# Nanobody edits at the strand and helix surface of an HPF/RaiA protein

An exposed tyrosine on a β-strand marked the binding site, beside a helix whose face ran from acidic to basic side chains. The target was an HPF/RaiA family ribosome-associated protein from Flavobacteriaceae, and the binder was a 120-residue nanobody. All structures and outcomes were computed predictions, untested by experiment.

Target sequence: MNVRIEYIQMPVSESMNTKVRRKLDKLVKKFDSIVKAEVTFKQDNDPAGQGKSCAIEVHAPGARLYVRSYSDNFEKSLNESTRDLKRKLRKRKTAMQRHRGVTP

Starting nanobody: EVQLVESGGGVVQPGRSLRLSCAASGFAFDDYRMHWVRQAPGKGLEWIGNIYLSGSTSYNPSLKSLVTISRDDSTNTLYLQMNSLRAEDTAIYYCARSEETKYHDYLAYWGKGTLVTVSS

Predicted starting complex, target first:
Amino acid sequence: MNVRIEYIQMPVSESMNTKVRRKLDKLVKKFDSIVKAEVTFKQDNDPAGQGKSCAIEVHAPGARLYVRSYSDNFEKSLNESTRDLKRKLRKRKTAMQRHRGVTP
Amino acid sequence: EVQLVESGGGVVQPGRSLRLSCAASGFAFDDYRMHWVRQAPGKGLEWIGNIYLSGSTSYNPSLKSLVTISRDDSTNTLYLQMNSLRAEDTAIYYCARSEETKYHDYLAYWGKGTLVTVSS
């Protein structure tokens, strides 16, 4: 699987890169149609301190799935985005299986 | 078409609790982050918090101890539980749907709001 990790106006974190790759490796094992993943970390100016975001875009045949989460901690945002992405992938997989399984 | 309809507002006494509802239709409710926002008379909009697809929540830190957001994907309903209400919590309460793209994240769809008045 092709993985791209981008840091918008902030330094690269190799410890975060390792966490991202580990999480994406687990996802590919469950959802083998994933071709590409793009992960973006960004620090927004948020007076409430909730501006640490993680966005994930996943490319699969016929689909692009997108999630984004915000928190006070980049690892927390990565974890939340991963949870939301899993939910979308499960929903897509179930829909595809139901579509294939319905035969006249 | 996307529709969001808030309900449960009204006049309540200080110290009481109130639960607001937001009925959603016209979209796959369980695919979207959902938000609560309020506007006190003569004030700007104040973000209360959001709830993710997974059910996890994030709140405005100034309101975190007073509010709880939940969702029921089986009934397409978003909830706001507010506790220990004060006069300063008097506001119009809106639910809103997150609209995210690779380039933008903003609240594109809003309900009409429900008025909460906290008064003796």

Each step edited the parent, meaning the best design up to that point. Edits always refer to the nanobody, and numbering is sequential along each chain rather than by an antibody scheme.

## CDR loops along the strand and helix

In step 1, modelling placed Asp105→Arg far below the parent. In CDR3, Asp105 had rested against target Arg68 and Tyr70 and hydrogen-bonded to the tyrosine. The variant had no reliable docking, perhaps because it put a long, positive side chain beside Arg68.

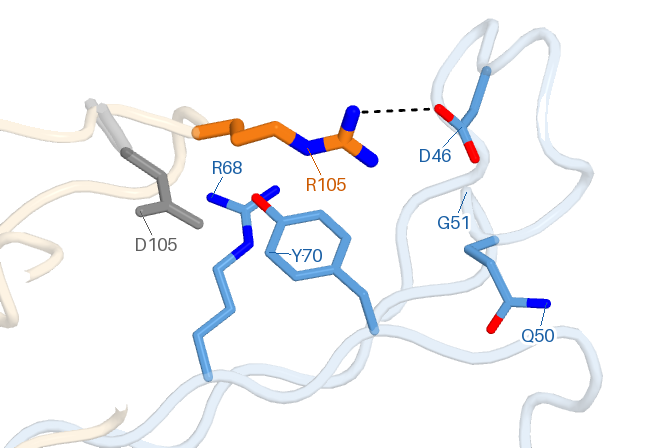
Asp105→Arg near target Arg68 and Tyr70, with the old side chain gray, the new one orange and target residues blue. Here and below, any dashes link polar atoms that lie close in one sampled model; only those that persist from model to model count as bonds in the text.

Predicted binding deteriorated after Ser54→Arg in step 2. This CDR2 serine had hydrogen-bonded to target Glu80, touched Arg83 and bonded through its backbone to Asp84. The new complex was uncertain, but arginine may have been too large for this spot on the helix.

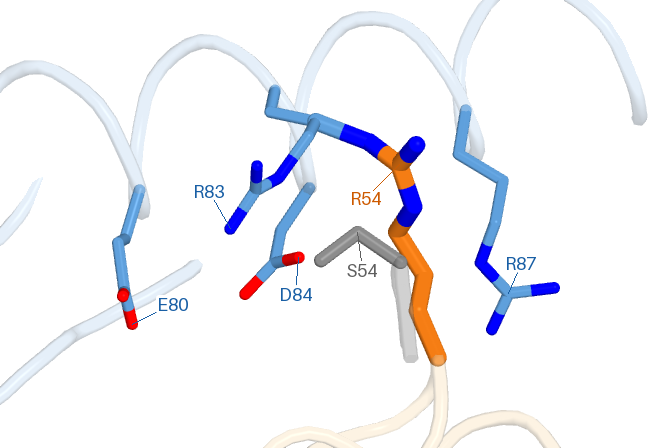
Ser54→Arg beside target Glu80, Arg83 and Asp84.

In silico, the affinity of Asp31→Gly/Ser54→Tyr declined sharply in step 3. The edits removed a CDR1 salt bridge to target Lys91 and put a bulky ring where serine had met target Glu80. No dependable binding mode emerged, and the two effects could not be separated.

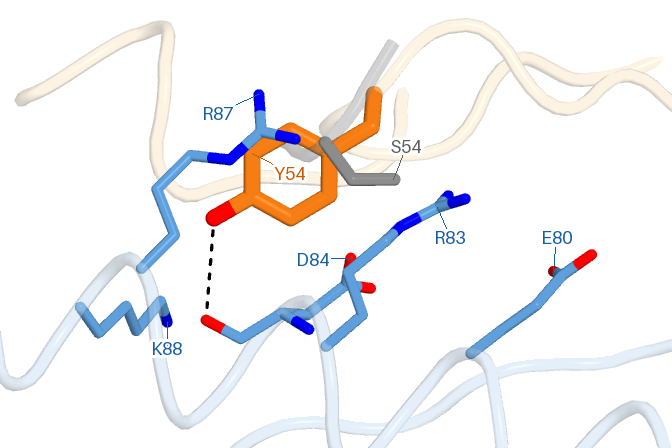
Ser54→Tyr beside target Glu80, Arg83, Asp84 and Arg87.

With Leu107→Met in step 4, the predicted complex stayed about as strong as before, and the parent was kept. Neither side chain made lasting contact with the target from this CDR3 position.

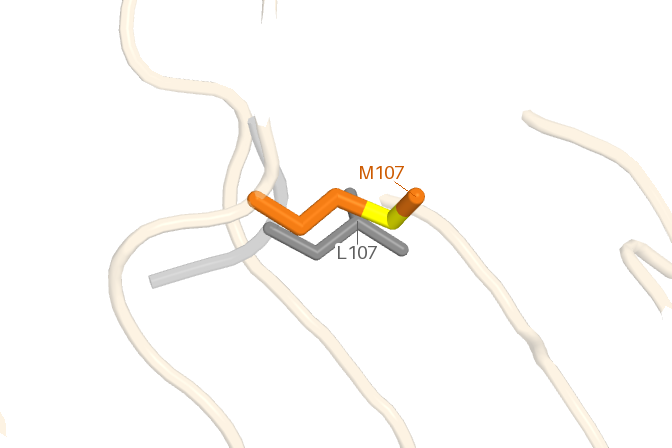
Leu107→Met, with no target residue near enough to draw.

In step 5, the prediction put Glu100→Arg far below the parent. Glu100 in CDR3 had lain against target Tyr66, whereas the variant could not be placed with confidence. Reversing the charge near target Arg64 and Arg68 probably introduced repulsion.

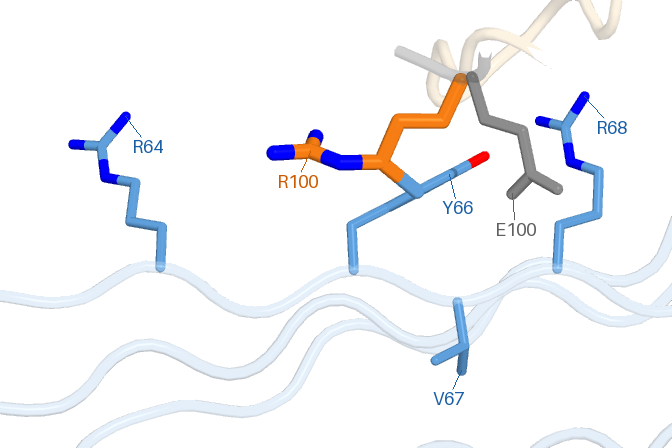
Glu100→Arg near target Arg64, Tyr66 and Arg68.

Modelled binding deteriorated greatly after Tyr52→Gln in step 6. The CDR2 tyrosine had spanned strand and helix, packing against target Ser69, Glu80 and Asp84 while hydrogen-bonding to the Tyr70 backbone. Glutamine gave no trustworthy complex, and presumably lacked the reach and flat surface to do both.

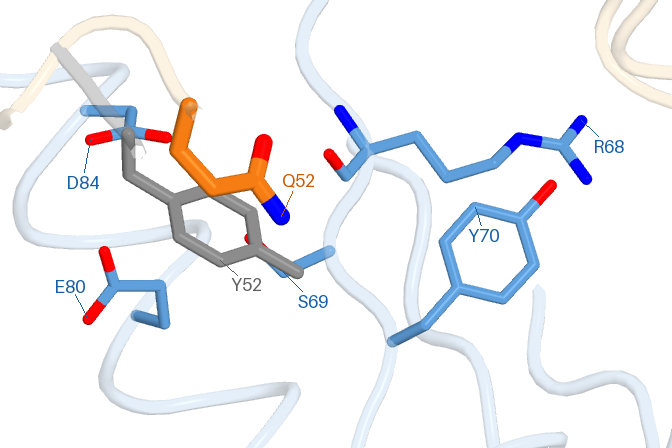
Tyr52→Gln among target Ser69, Tyr70, Glu80 and Asp84.

The computed affinity of Tyr52→Leu also fell steeply in step 7. Its docking was again unresolved, suggesting that hydrophobic bulk alone could not replace the ring and hydroxyl. The starting design remained the parent.

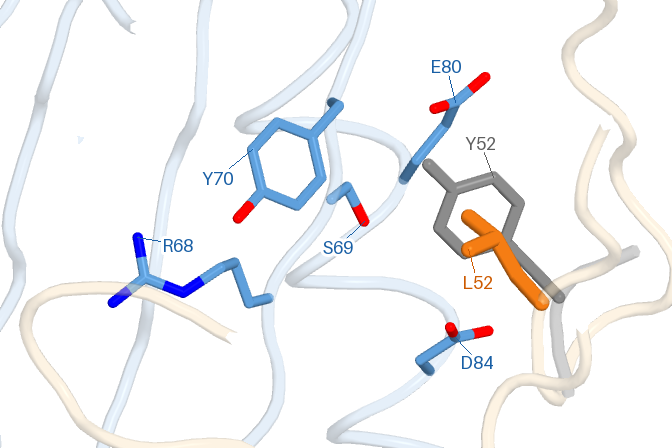
Tyr52→Leu among target Ser69, Tyr70, Glu80 and Asp84.

## CDR1, CDR3 and their charged neighbours

Owing to Phe29→Ile in step 8, the predicted complex strengthened greatly, and this variant became the parent. Neither residue held a steady contact with the target. Elsewhere, binder Asp30 gained packing against target Arg87 and binder Lys102 against target Tyr66, while binder Asp31 lost its packing on target Lys91. Binder Arg71 also came near the like-charged target Arg87. These mixed shifts did not explain so large a gain, though isoleucine may have reshaped CDR1 from within.

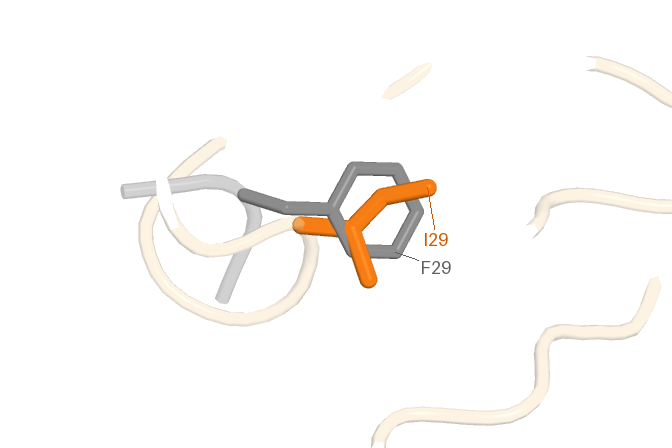
Phe29→Ile, with no target residue within drawing distance.

In step 9, modelling placed Ala28→Glu/Asp105→Ser above the parent, and both edits were carried forward. Ala28 had only grazed target Lys91, whereas glutamate formed a salt bridge with it. Ser105 still lay against target Tyr70 but gave up the hydrogen bond and the Arg68 contact. Binder Glu100 now packed and paired with target Arg68, possibly because the competing aspartate was gone. Binder Lys102 traded its contact with target Tyr66 for a salt bridge to Glu6. Neither edit could be credited alone.

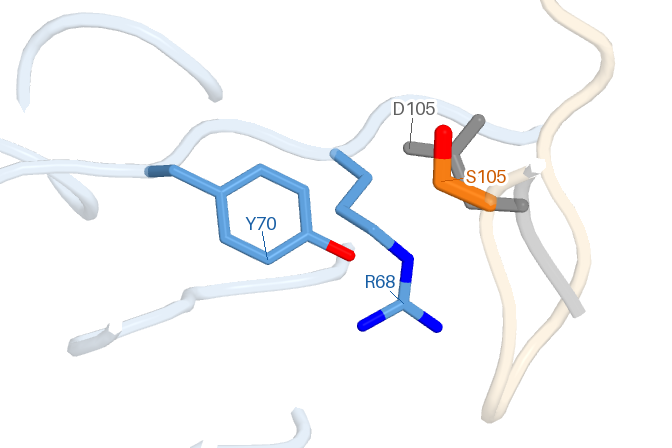
Asp105→Ser beside target Arg68 and Tyr70.

Predicted binding deteriorated severely after Lys102→Trp in step 10. Tryptophan kept the backbone hydrogen bond to target Arg68 but lost the salt bridges to Glu6 and Glu38. Packing of binder Glu100 on target Arg68 and of binder Tyr103 on target Ile8 also disappeared. This acidic patch appeared to need a positive partner.

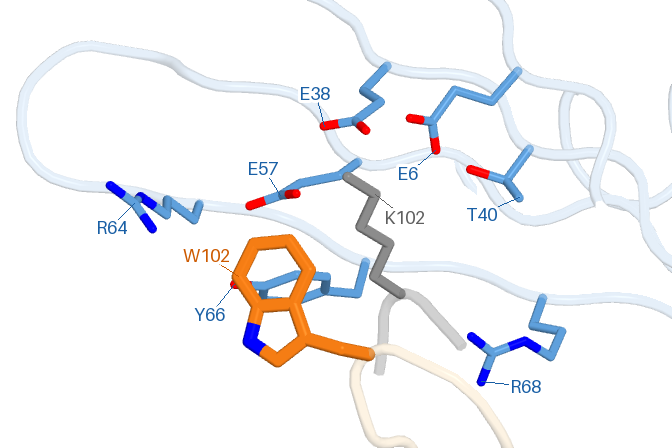
Lys102→Trp near target Glu6, Glu38 and Arg68.

## Around target Tyr70

In silico, the affinity of Tyr52→Ser declined in step 11. Serine touched target Glu80 and hydrogen-bonded to Asp84 but no longer reached the strand. Binder Arg33 gained bonds to target Ser69, Glu80 and Asp84, while binder Leu53, Ser54 and Ser56 lost hydrogen bonds to the helix. The new contacts apparently did not make up for a loosened CDR2.

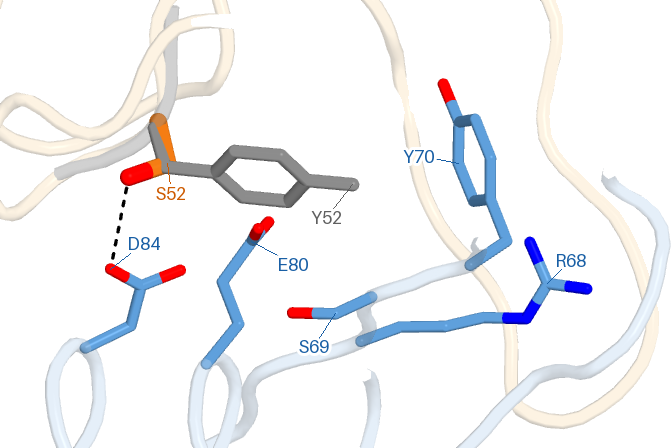
Tyr52→Ser among target Ser69, Tyr70, Glu80 and Asp84.

Owing to Ser105→Asn in step 12, the modelled complex weakened. Asparagine added a hydrogen bond to target Tyr70, but binder Glu100 and Tyr103 lost packing on target Arg68 and Ile8, and binder Lys102 lost its bridge to target Glu6. The larger side chain may have shifted the rest of CDR3.

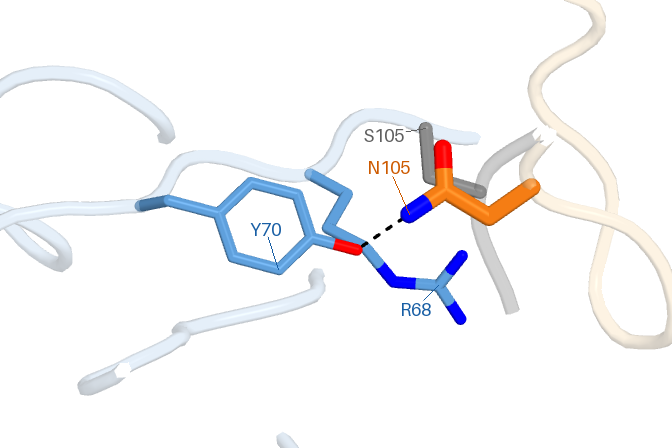
Ser105→Asn beside target Arg68 and Tyr70.

In step 13, the prediction put Ser105→Phe far below the parent. Phenylalanine lay against target Tyr70 as serine had, so the contacts left the drop unexplained. Limited room at this position was one possibility.

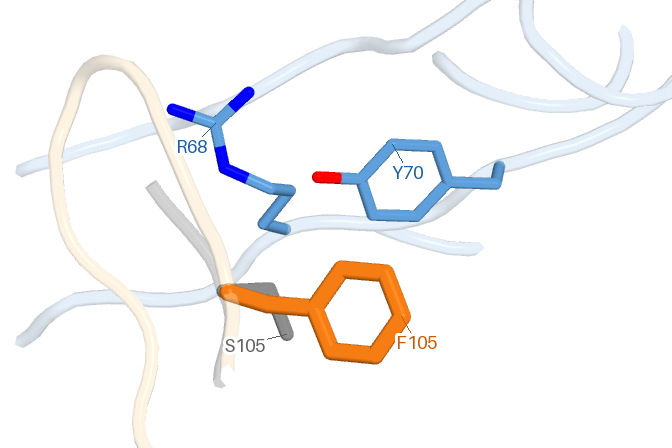
Ser105→Phe beside target Arg68 and Tyr70.

Computed binding deteriorated sharply after Ser58→Asn/Ser105→Asp in step 14. Asn58, at a previously unengaged CDR2 position, hydrogen-bonded to the target Tyr70 backbone, and Asp105 recovered its original contacts. However, binder Glu100 exchanged its packing and salt bridge with target Arg68 for a bond to that residue's backbone, and binder Lys102 let go of target Glu6. This fitted competition between the two binder acids for Arg68, although Asn58 could have contributed.

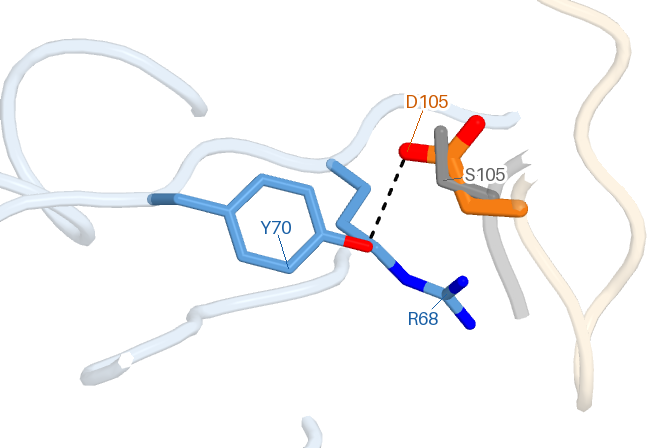
Ser105→Asp beside target Arg68 and Tyr70.

## CDR1 and CDR2 on the helix

The predicted affinity of Asp30→Trp declined relative to the parent in step 15. Aspartate had formed salt bridges with target Arg87 and Lys91, whereas tryptophan found no stable contact. The bridge from binder framework Asp73 to Arg87 was lost too, consistent with this basic stretch favoring acidic partners.

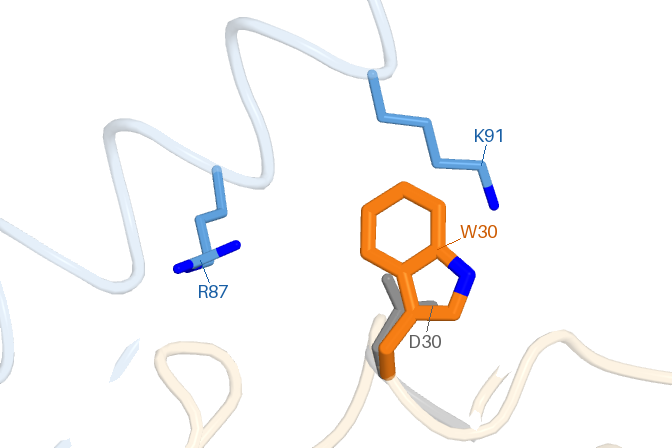
Asp30→Trp near target Arg87 and Lys91.

Owing to Asp31→Thr in step 16, the predicted complex strengthened, and the variant became the parent. Threonine replaced a salt bridge to target Lys91 with packing against the same residue. Since binder Glu28 and Asp30 already paired with that lysine, close contact may have been worth more than another negative charge.

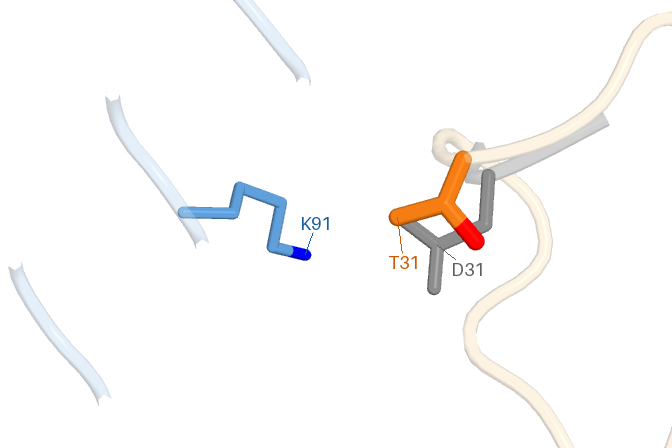
Asp31→Thr beside target Lys91.

In step 17, modelling placed Ser54→Thr level with the parent, so serine was retained. Threonine preserved the contacts with target Glu80, Arg83 and Asp84 and added packing on Asp84. Either small hydroxyl side chain seemed to fit.

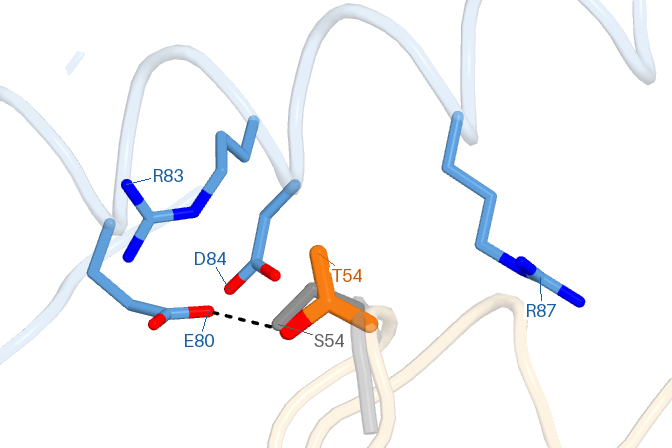
Ser54→Thr beside target Glu80, Arg83 and Asp84.

Predicted binding deteriorated greatly after Tyr52→Phe in step 18. The ring still met target Ser69 and Glu80, but the hydrogen bond to the Tyr70 backbone and the packing on Asp84 were gone. Binder Ser58 gained a hydrogen bond to target Gln50, while binder Glu100 lost contact with target Val67. Because the edit removed only a hydroxyl, that group likely anchored the ring to the strand.

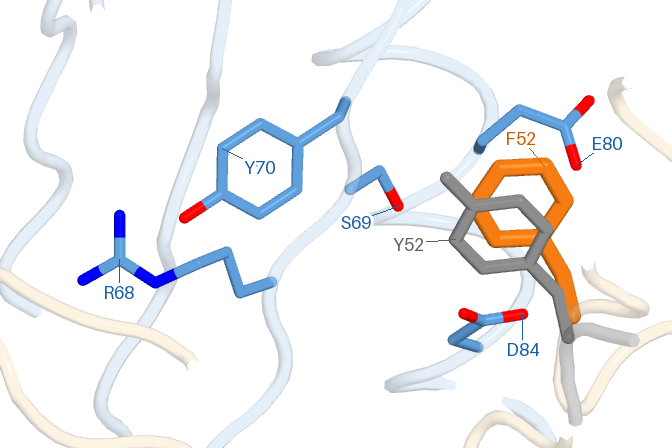
Tyr52→Phe among target Ser69, Tyr70, Glu80 and Asp84.

In silico, the affinity of Glu28→Leu/Thr31→Asp declined in step 19. Leucine only brushed target Lys91, where glutamate had packed and formed a salt bridge, while Asp31 regained its own bridge. Binder Ser54 and Glu100 lost packing on target Arg83 and Val67, respectively. Undoing step 16 probably contributed, leaving the cost of leucine uncertain.

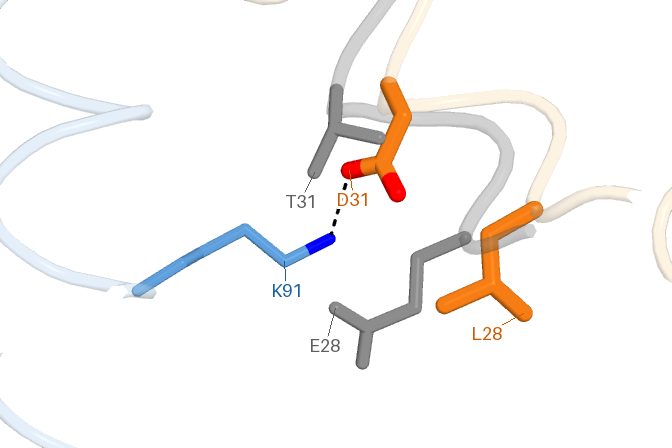
Glu28→Leu/Thr31→Asp around target Lys91.

## The whole interface

The best design came from step 16 and carried Ala28→Glu/Phe29→Ile/Asp31→Thr/Asp105→Ser. It was predicted to bind far better than the starting nanobody, with a confidently modelled interface.

Final nanobody: EVQLVESGGGVVQPGRSLRLSCAASGFEIDTYRMHWVRQAPGKGLEWIGNIYLSGSTSYNPSLKSLVTISRDDSTNTLYLQMNSLRAEDTAIYYCARSEETKYHSYLAYWGKGTLVTVSS

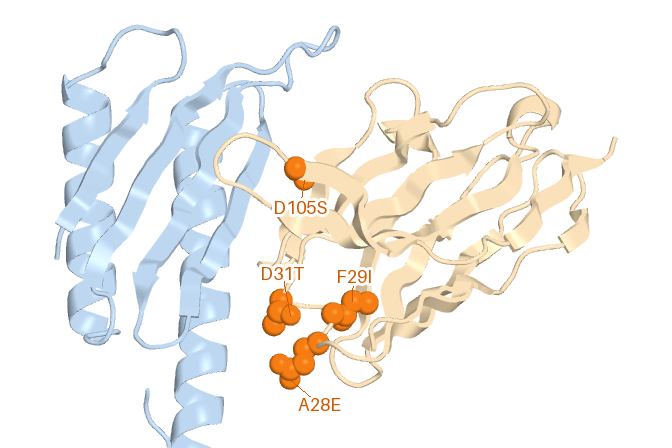
The whole final complex, with the target pale blue, the binder pale orange and side chains that differ from the start as orange spheres.

Between the target's strand and helix, the predictions favored tyrosine at binder position 52, supplying both a ring for packing and a hydroxyl for the target Tyr70 backbone. Nearby, they favored serine or threonine at position 54, facing target Glu80. Opposite target Arg87 and Lys91, the preferred CDR1 combined an acid at 30 with neutral threonine at 31 and, away from the contact surface, isoleucine at 29. Glutamate at 28 belonged to that arrangement but was never tested alone.

Along the strands, the predictions favored glutamate at binder position 100 near target Arg68, lysine at 102 for target Glu38, and a small serine at 105 against target Tyr70. They disfavored replacing binder Tyr52, placing bulky residues at 54 or 105, putting arginine at 100, and exchanging the charges at 30 or 102 for tryptophan. An added hydrogen bond was no guarantee of better predicted binding when neighbouring contacts were lost with it.